Biochemist: The target is a bacterial ThiS family protein: MLGRNERMVVNVRLFGILAILAGERMVAFEMESGATLGDVITGLGKRFGREFVDRIFRIPGEMHSYCQVFVNDAQVNDLDVELKCNGSPAEVGIILLMASEGG

The starting design is a 93-residue minibinder: MSEEERERERRLRRSLASIISYLIYLADVVRDIVNGRPHTSNMVEWIKRKGREFVEETVPRILRRESPEIRERVVEAARRIVEEQIRKAEAAQ

The predicted pose of the binder on its target:
């Protein structure tokens, strides 16, 4: 039986400026089992471009301190975390809540 | 009015604009959470911490060169707004 290995759906909820830049509040990806948060953000960058990604990363590999990611409602600060689903989509939320200085 | 008073007024105006911009942005994020869907309790707790940090730490820092009266009035107003946004977010859970 040659089929795909386990496939998973990842729902990404975008808030504030990220939703504005994307033009969407919810984005869905179909990914292979074992996908990481970093893989999801790479997919977001391919879809929405460099300006979108620059709002998340201060420098390559390091998110801005005012950017918080939630995976299944757990705060995550590690791009290598594997997304897990157990019969339902993995839920990723990305929020920027900048202080008075903003950028 | 003296030039020093004009500079102080411009500084205060810029400071208030920054504070207002943050509060508007916070309200927009909360509205998106209220309209979004489930398992947002940790998002709400994070927003709660950040909103209260803004009121208690950031606003006073932005206004450190202003009179205590101005600083206290702005902090109080900001707290009222932030706590209302927190209540809205918590009610949506």
């Amino acid at each position: 039986m040659l089929g795909r290995n386990e496939r998973m759906v990842v729902n990404v909820r975008l808030f504030g400026i990220l939703a504005i830049l994307a033009g969407e509040r919810m984005v869905a990806f179909e990914m292979e089992s074992g996908a990481t948060l970093g893989d999801v953000i790479t997919g977001l960058g391919k879809r929405f471009g460099r300006e979108f990604v620059d709002r998340i990363f201060r420098i390559p590999g390091e998110m801005h301190s005012y950017c918080q990611v939630f995976v299944n409602d757990a705060q995550v600060n590690d791009l290598d975390v594997e997304l897990k689903c157990n019969g339902s989509p993995a839920e990723v939320g990305i929020i920027l809540l900048m202080a008075s200085e903003g950028g | 009015m003296s030039e020093e008073e004009r500079e102080r007024e411009r500084r205060l105006r810029r400071s208030l604009a920054s504070i207002i911009s943050y509060l508007i942005y916070l309200a927009d994020v909360v509205r998106d959470i209220v309209n979004g869907r489930p398992h947002t309790s940790n998002m709400v707790e994070w927003i709660k911490r950040k909103g209260r940090e803004f009121v208690e730490e950031t606003v006073p820092r932005i206004l450190r060169r202003e009179s205590p009266e101005i600083r206290e009035r702005v902090v109080e107003a900001a707290r009222r707004i932030v706590e209302e946004q927190i209540r809205k977010a918590e009610a949506a859970q």

Where do they meet?

Structural biologist: The binder's first two helices lie against target strands carrying F15, F70 and I95, with loop residues R25 and D73 and the tail from L97 onward alongside. All structures and binding effects here are inferred by computation, not observed.

Biochemist: Does binding get worse or better with D32→V + T58→V?

Structural biologist: Worse, by prediction, with no reliable placement of the binder. In helix 1, D32 packs against target F15 and forms a salt bridge with R25, which valine cannot make. T58, in helix 2, only grazes target S100. The lost charge is a plausible cause, but the swaps aren't separated.

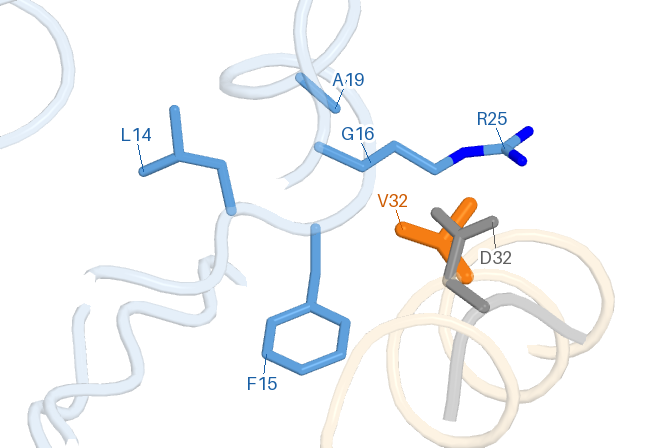
D32→V overlaid on the earlier pose near target F15 and R25, with the old side chain gray, the new orange and target residues blue. In every panel, a dashed line is a polar contact in that particular model; the discussion ignores those that don't recur across predictions.

Biochemist: Is the effect of Y22→F on affinity positive, negative or null?

Structural biologist: Positive in the model, so this becomes the baseline, the design we build on. Without its hydroxyl, this helix 1 ring shifts from target M98 and A99 to L97 and A99, perhaps suiting those nonpolar neighbors better. Binder V29 gains target I95, while binder I33 loses target F15.

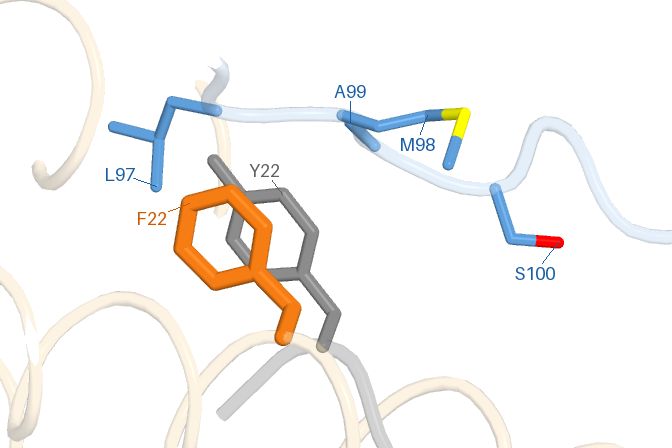
Y22→F beside target L97, M98 and A99.

Biochemist: Does R37→E + W46→A compromise binding relative to the baseline?

Structural biologist: Yes, the predicted damage is severe, and no dependable complex emerges. Loop residue R37 pairs with target E91, which glutamate should repel. W46, in helix 2, covers target Q68, F70, Q75, I95 and L97, far more than alanine could. Either swap may be responsible.

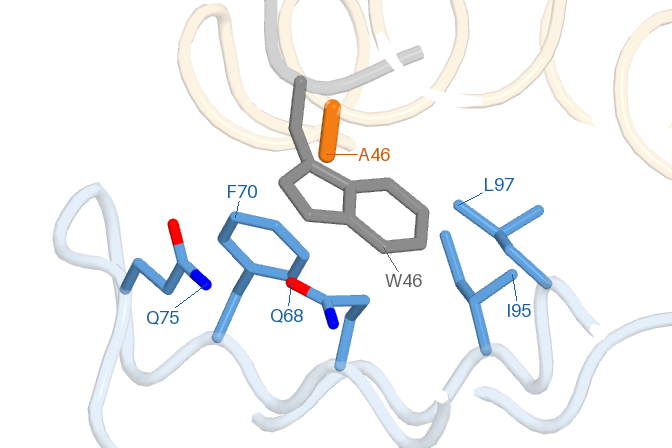
W46→A facing target Q68, F70 and I95.

Biochemist: Following M43→N, how does the binder compare?

Structural biologist: It is predicted to bind far worse, its position unresolved. M43 reaches from helix 2 to target F15, F70 and I95. A shorter, polar amide probably fits that hydrophobic patch poorly.

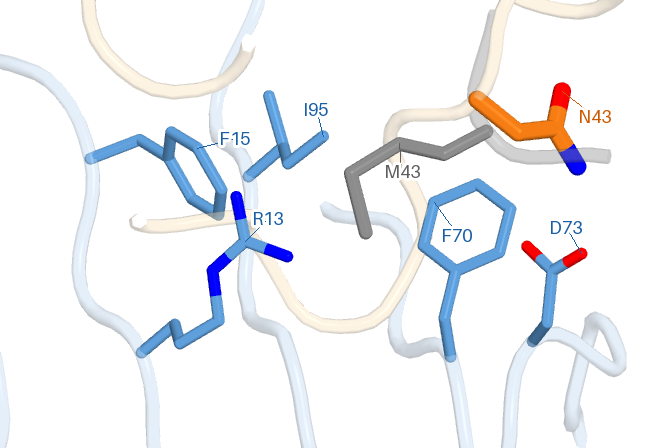
M43→N overlaid on the earlier pose near target F15, F70 and I95.

Biochemist: Would K50→F help or hurt?

Structural biologist: Hurt badly, the model suggests. K50, in helix 2, rests against target L97. Phenylalanine might seem a natural partner for leucine, but the variant has no convincing bound arrangement, and the contacts don't explain why.

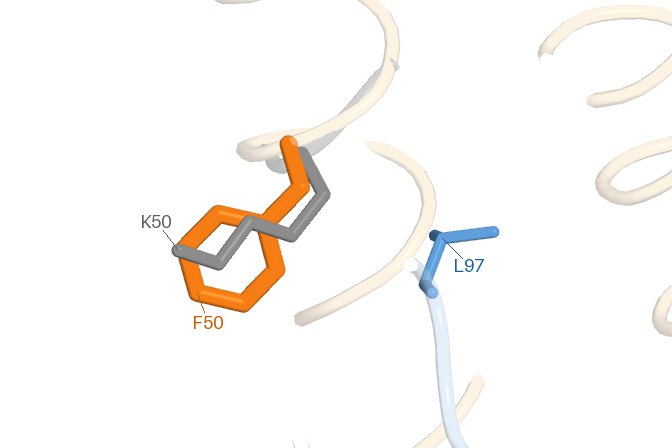
K50→F overlaid on the earlier pose beside target L97.

Biochemist: Is binding lost with W46→S?

Structural biologist: Yes, predicted binding declines sharply, and the docking becomes uncertain. Serine presumably cannot replace the broad ring surface lying over target F70 and its neighbors. This round isolates position 46.

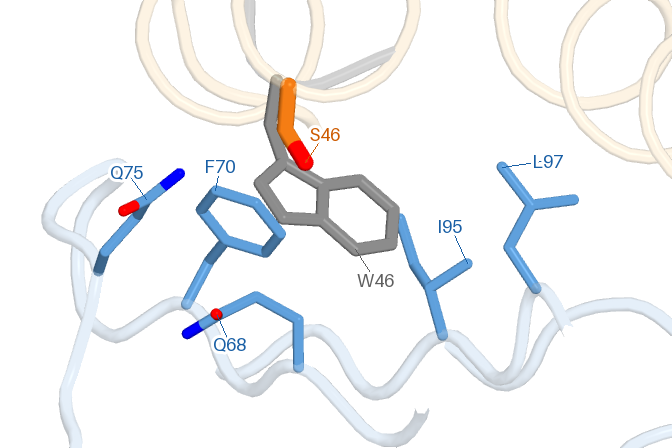
W46→S overlaid on the earlier pose near target Q68, F70 and I95.

Biochemist: Is binding worse or better with R37→K?

Structural biologist: Far worse, as computed, with no trustworthy pose. Lysine keeps the charge that pairs with target E91. Arginine's reach or hydrogen-bonding geometry may matter, but charge alone doesn't explain this.

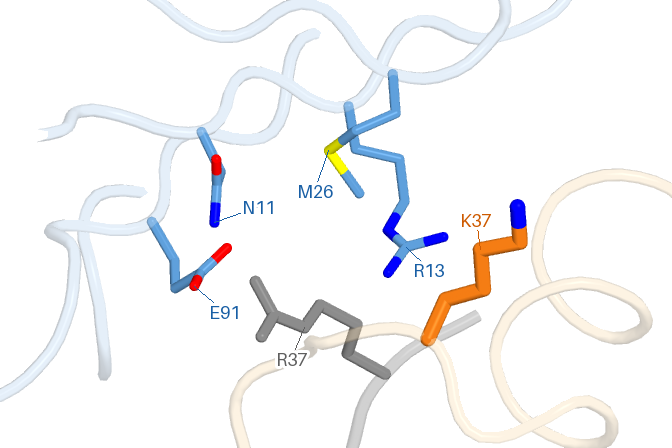
R37→K near target R13 and E91.

Biochemist: Is the effect of M43→S positive, negative or null?

Structural biologist: Strongly negative in the prediction, which cannot place the binder securely. Like asparagine, serine is shorter and more polar than methionine, suggesting that target F15, F70 and I95 need hydrophobic bulk against them.

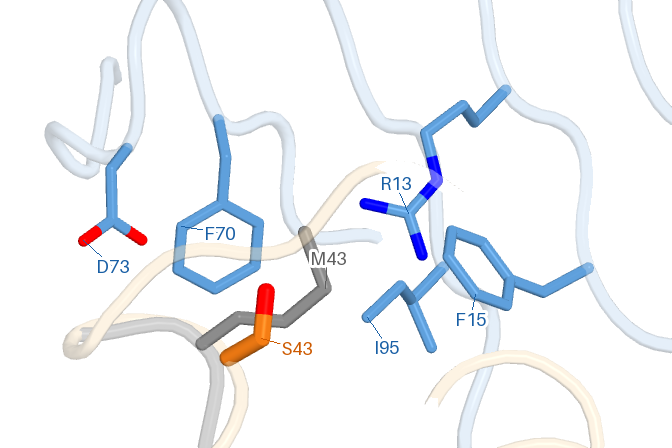
M43→S overlaid on the earlier pose near target F15, F70 and I95.

Biochemist: Does W46→Y + I62→Y compromise binding?

Structural biologist: No, it's a large predicted improvement, and both swaps join the baseline. Y46 keeps an aromatic ring against target Q68 and F70, though it covers less than tryptophan. Farther along helix 2, I62 only brushes the target's tail, whereas Y62 packs along S100, E101 and G102 and hydrogen-bonds to S100's backbone and side chain. Binder D32 also gains a hydrogen bond to target G16's backbone. Neither swap can take sole credit.

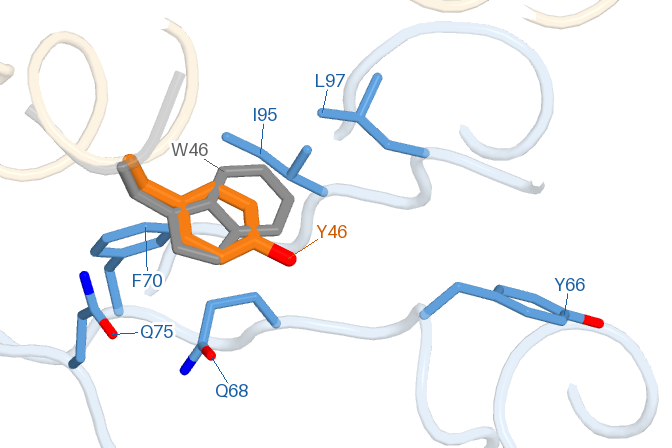
W46→Y beside target Q68 and F70.

Biochemist: Following D32→R, how does binding compare?

Structural biologist: It is expected to be far weaker, with no well-defined complex. Aspartate engages target F15, G16 and R25, while arginine would bring a positive charge toward R25. Repulsion and added bulk are likely culprits.

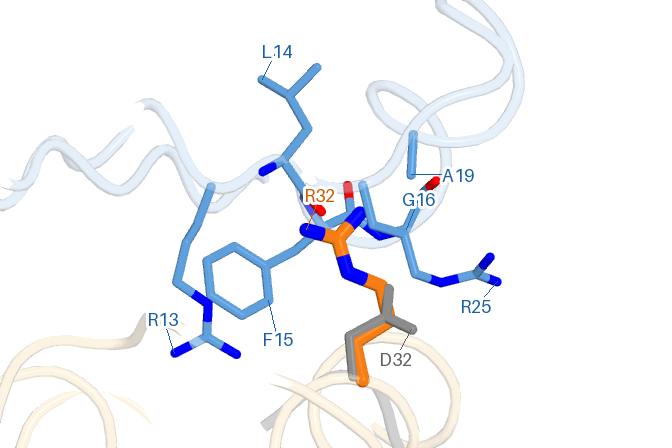
D32→R overlaid on the earlier pose near target F15, G16 and R25.

Biochemist: Would T40→I help or hurt?

Structural biologist: Hurt, according to the model. Either residue at this loop position merely skims target R13 and D73. Elsewhere, binder N42 gains packing with target F70, and binder Y62 loses it with target E101. These shifts offer no clear explanation.

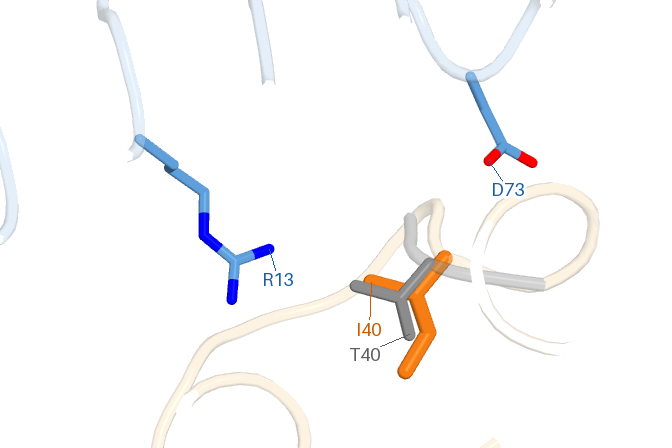
T40→I near target R13 and D73.

Biochemist: Is binding lost with Y62→T?

Structural biologist: Yes, computed binding declines. Threonine hardly reaches target S100, E101 and G102, giving up tyrosine's packing and hydrogen bonds. Binder R61 gains a salt bridge with target E101, apparently too little to compensate for the smaller side chain.

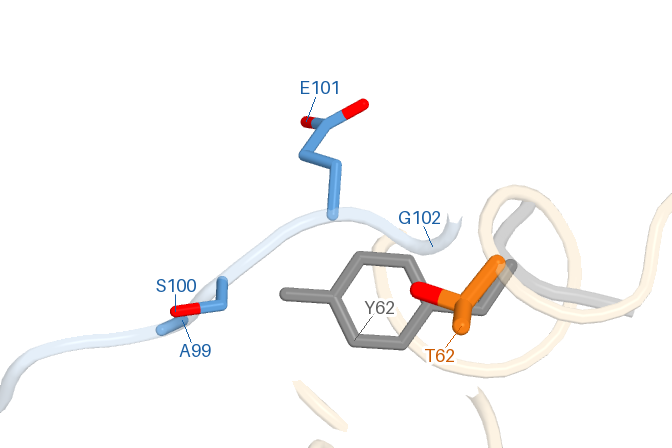
Y62→T beside target S100, E101 and G102.

Biochemist: Does binding get worse or better with N42→Y?

Structural biologist: Much worse, by prediction, leaving the binding mode unclear. Near the start of helix 2, N42 packs against target D73 and hydrogen-bonds to it through both backbone and side chain. A bulky ring probably disrupts that close polar fit.

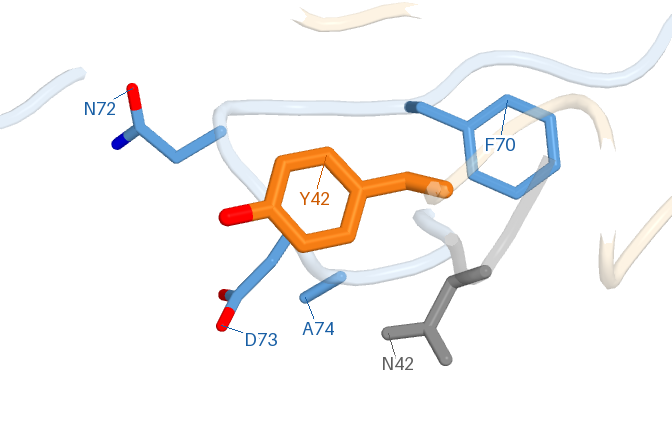
N42→Y near target F70 and D73.

Biochemist: Is the effect of Y25→Q positive, negative or null?

Structural biologist: Positive, as modelled, and it is carried forward. In the baseline going into this round, Y25 on helix 1 lies against target M98. Glutamine preserves that contact and adds a hydrogen bond to M98's backbone. Its flexible amide may suit the tail's exposed main chain.

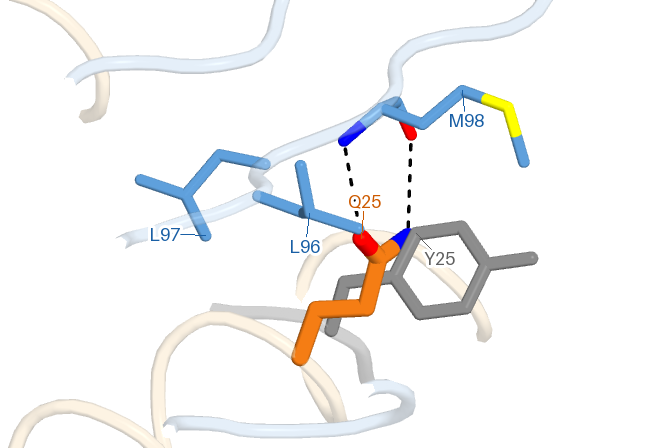
Y25→Q beside target L96, L97 and M98.

Biochemist: Does S41→P compromise binding?

Structural biologist: No, it roughly matches the baseline in predicted binding, and serine stays. Proline gives up S41's hydrogen bonds to target D73 and makes only glancing contact. It often fits well at a helix's start, as here in helix 2, which might offset the loss.

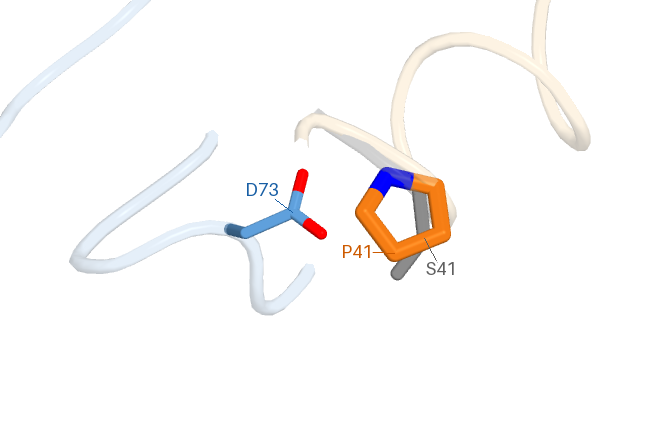
S41→P beside target D73.

Biochemist: Following F22→Q + R49→M, how does the binder compare?

Structural biologist: It is predicted to bind worse. Q22 trades ring packing against target L97 and A99 for contact with M98 and a hydrogen bond to A99's backbone. In helix 2, R49 just brushes target Q75, and M49 finds no lasting partner. Lost hydrophobic packing may be the cost, though either swap could contribute.

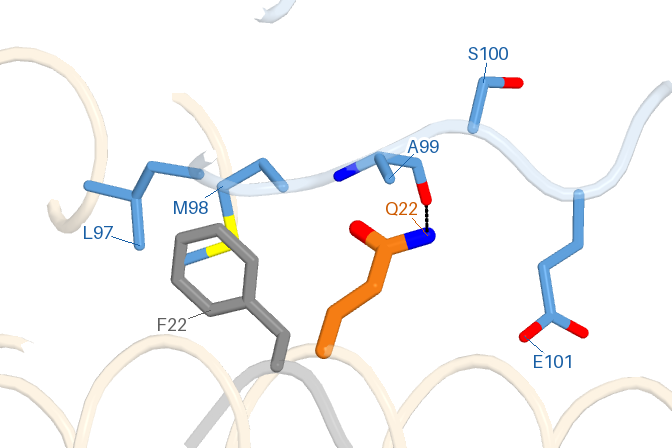
F22→Q near target L97, M98 and A99.

Biochemist: Would Y46→N + K50→Y help or hurt?

Structural biologist: Hurt greatly, in the model. N46 retains target F70 but loses Q68, while Y50 packs against target L97, which K50 now scarcely touches. Removing the ring at 46 and adding one at 50 each echo an earlier setback, so the blame can't be assigned.

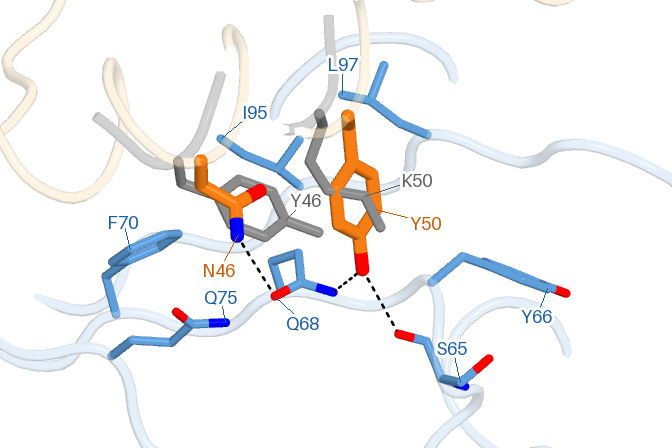
Y46→N + K50→Y near target Q68, F70 and L97.

Biochemist: Is binding lost with Y62→I?

Structural biologist: No, predicted binding is about the same, and tyrosine stays. Isoleucine loses the hydrogen bonds to target S100 but packs against E101, while binder R11, S18 and R61 gain tail contacts. Tyrosine's bonds thus look dispensable, and threonine may simply offer too little packing.

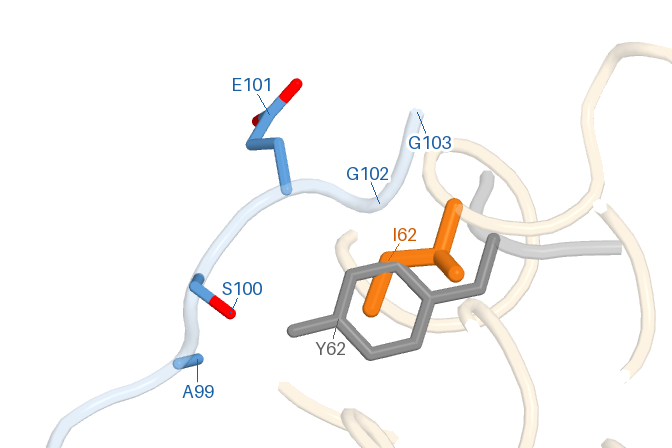
Y62→I beside target S100, E101 and G103.

Biochemist: Is binding worse or better with D28→L?

Structural biologist: Better, by prediction, and the swap is kept. D28, in helix 1, has no consistent target partner, whereas leucine packs against target G16 and I20. It probably extends the hydrophobic interface where the carboxylate contributes little.

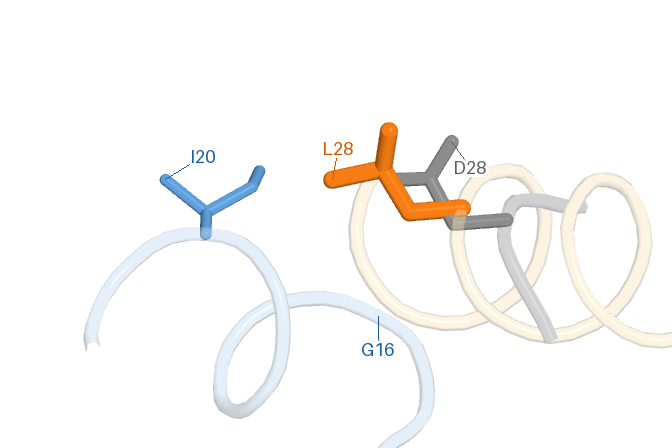
D28→L beside target G16 and I20.

Biochemist: Which design comes out best overall?

Structural biologist: The one carrying Y22→F + Y25→Q + D28→L + W46→Y + I62→Y, with a confidently modelled interface and far better predicted binding than the start: MSEEERERERRLRRSLASIISFLIQLALVVRDIVNGRPHTSNMVEYIKRKGREFVEETVPRYLRRESPEIRERVVEAARRIVEEQIRKAEAAQ

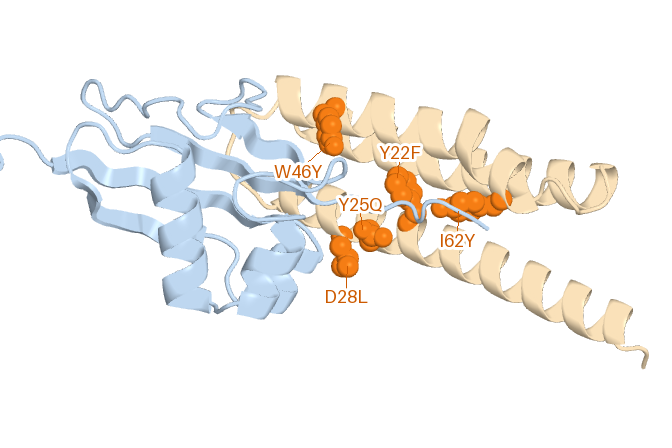
The final complex, with the target pale blue, the binder pale orange and side chains that differ from the start as orange spheres.

Biochemist: So what does this target want from a binder?

Structural biologist: The predictions favor hydrophobic cover for the target's strands: binder M43 against F15, F70 and I95, with binder V29 and I33 alongside, and an aromatic ring at 46 over target Q68 and F70. Helix 1 does best with phenylalanine at 22 for target L97 and A99, leucine at 28 for G16 and I20, and glutamine at 25 for M98's backbone.

Around that packing, they favor aspartate at 32 facing target R25, asparagine at 42 for target D73, and keeping the binder's loop residues R37 and T40. Binder position 62 accepts tyrosine or isoleucine against the tail, and 41 accepts serine or proline.

They argue against small polar residues at 43, 46 or 62, a positive charge at 32, aromatic rings at 42 or 50, and even lysine in place of arginine at 37.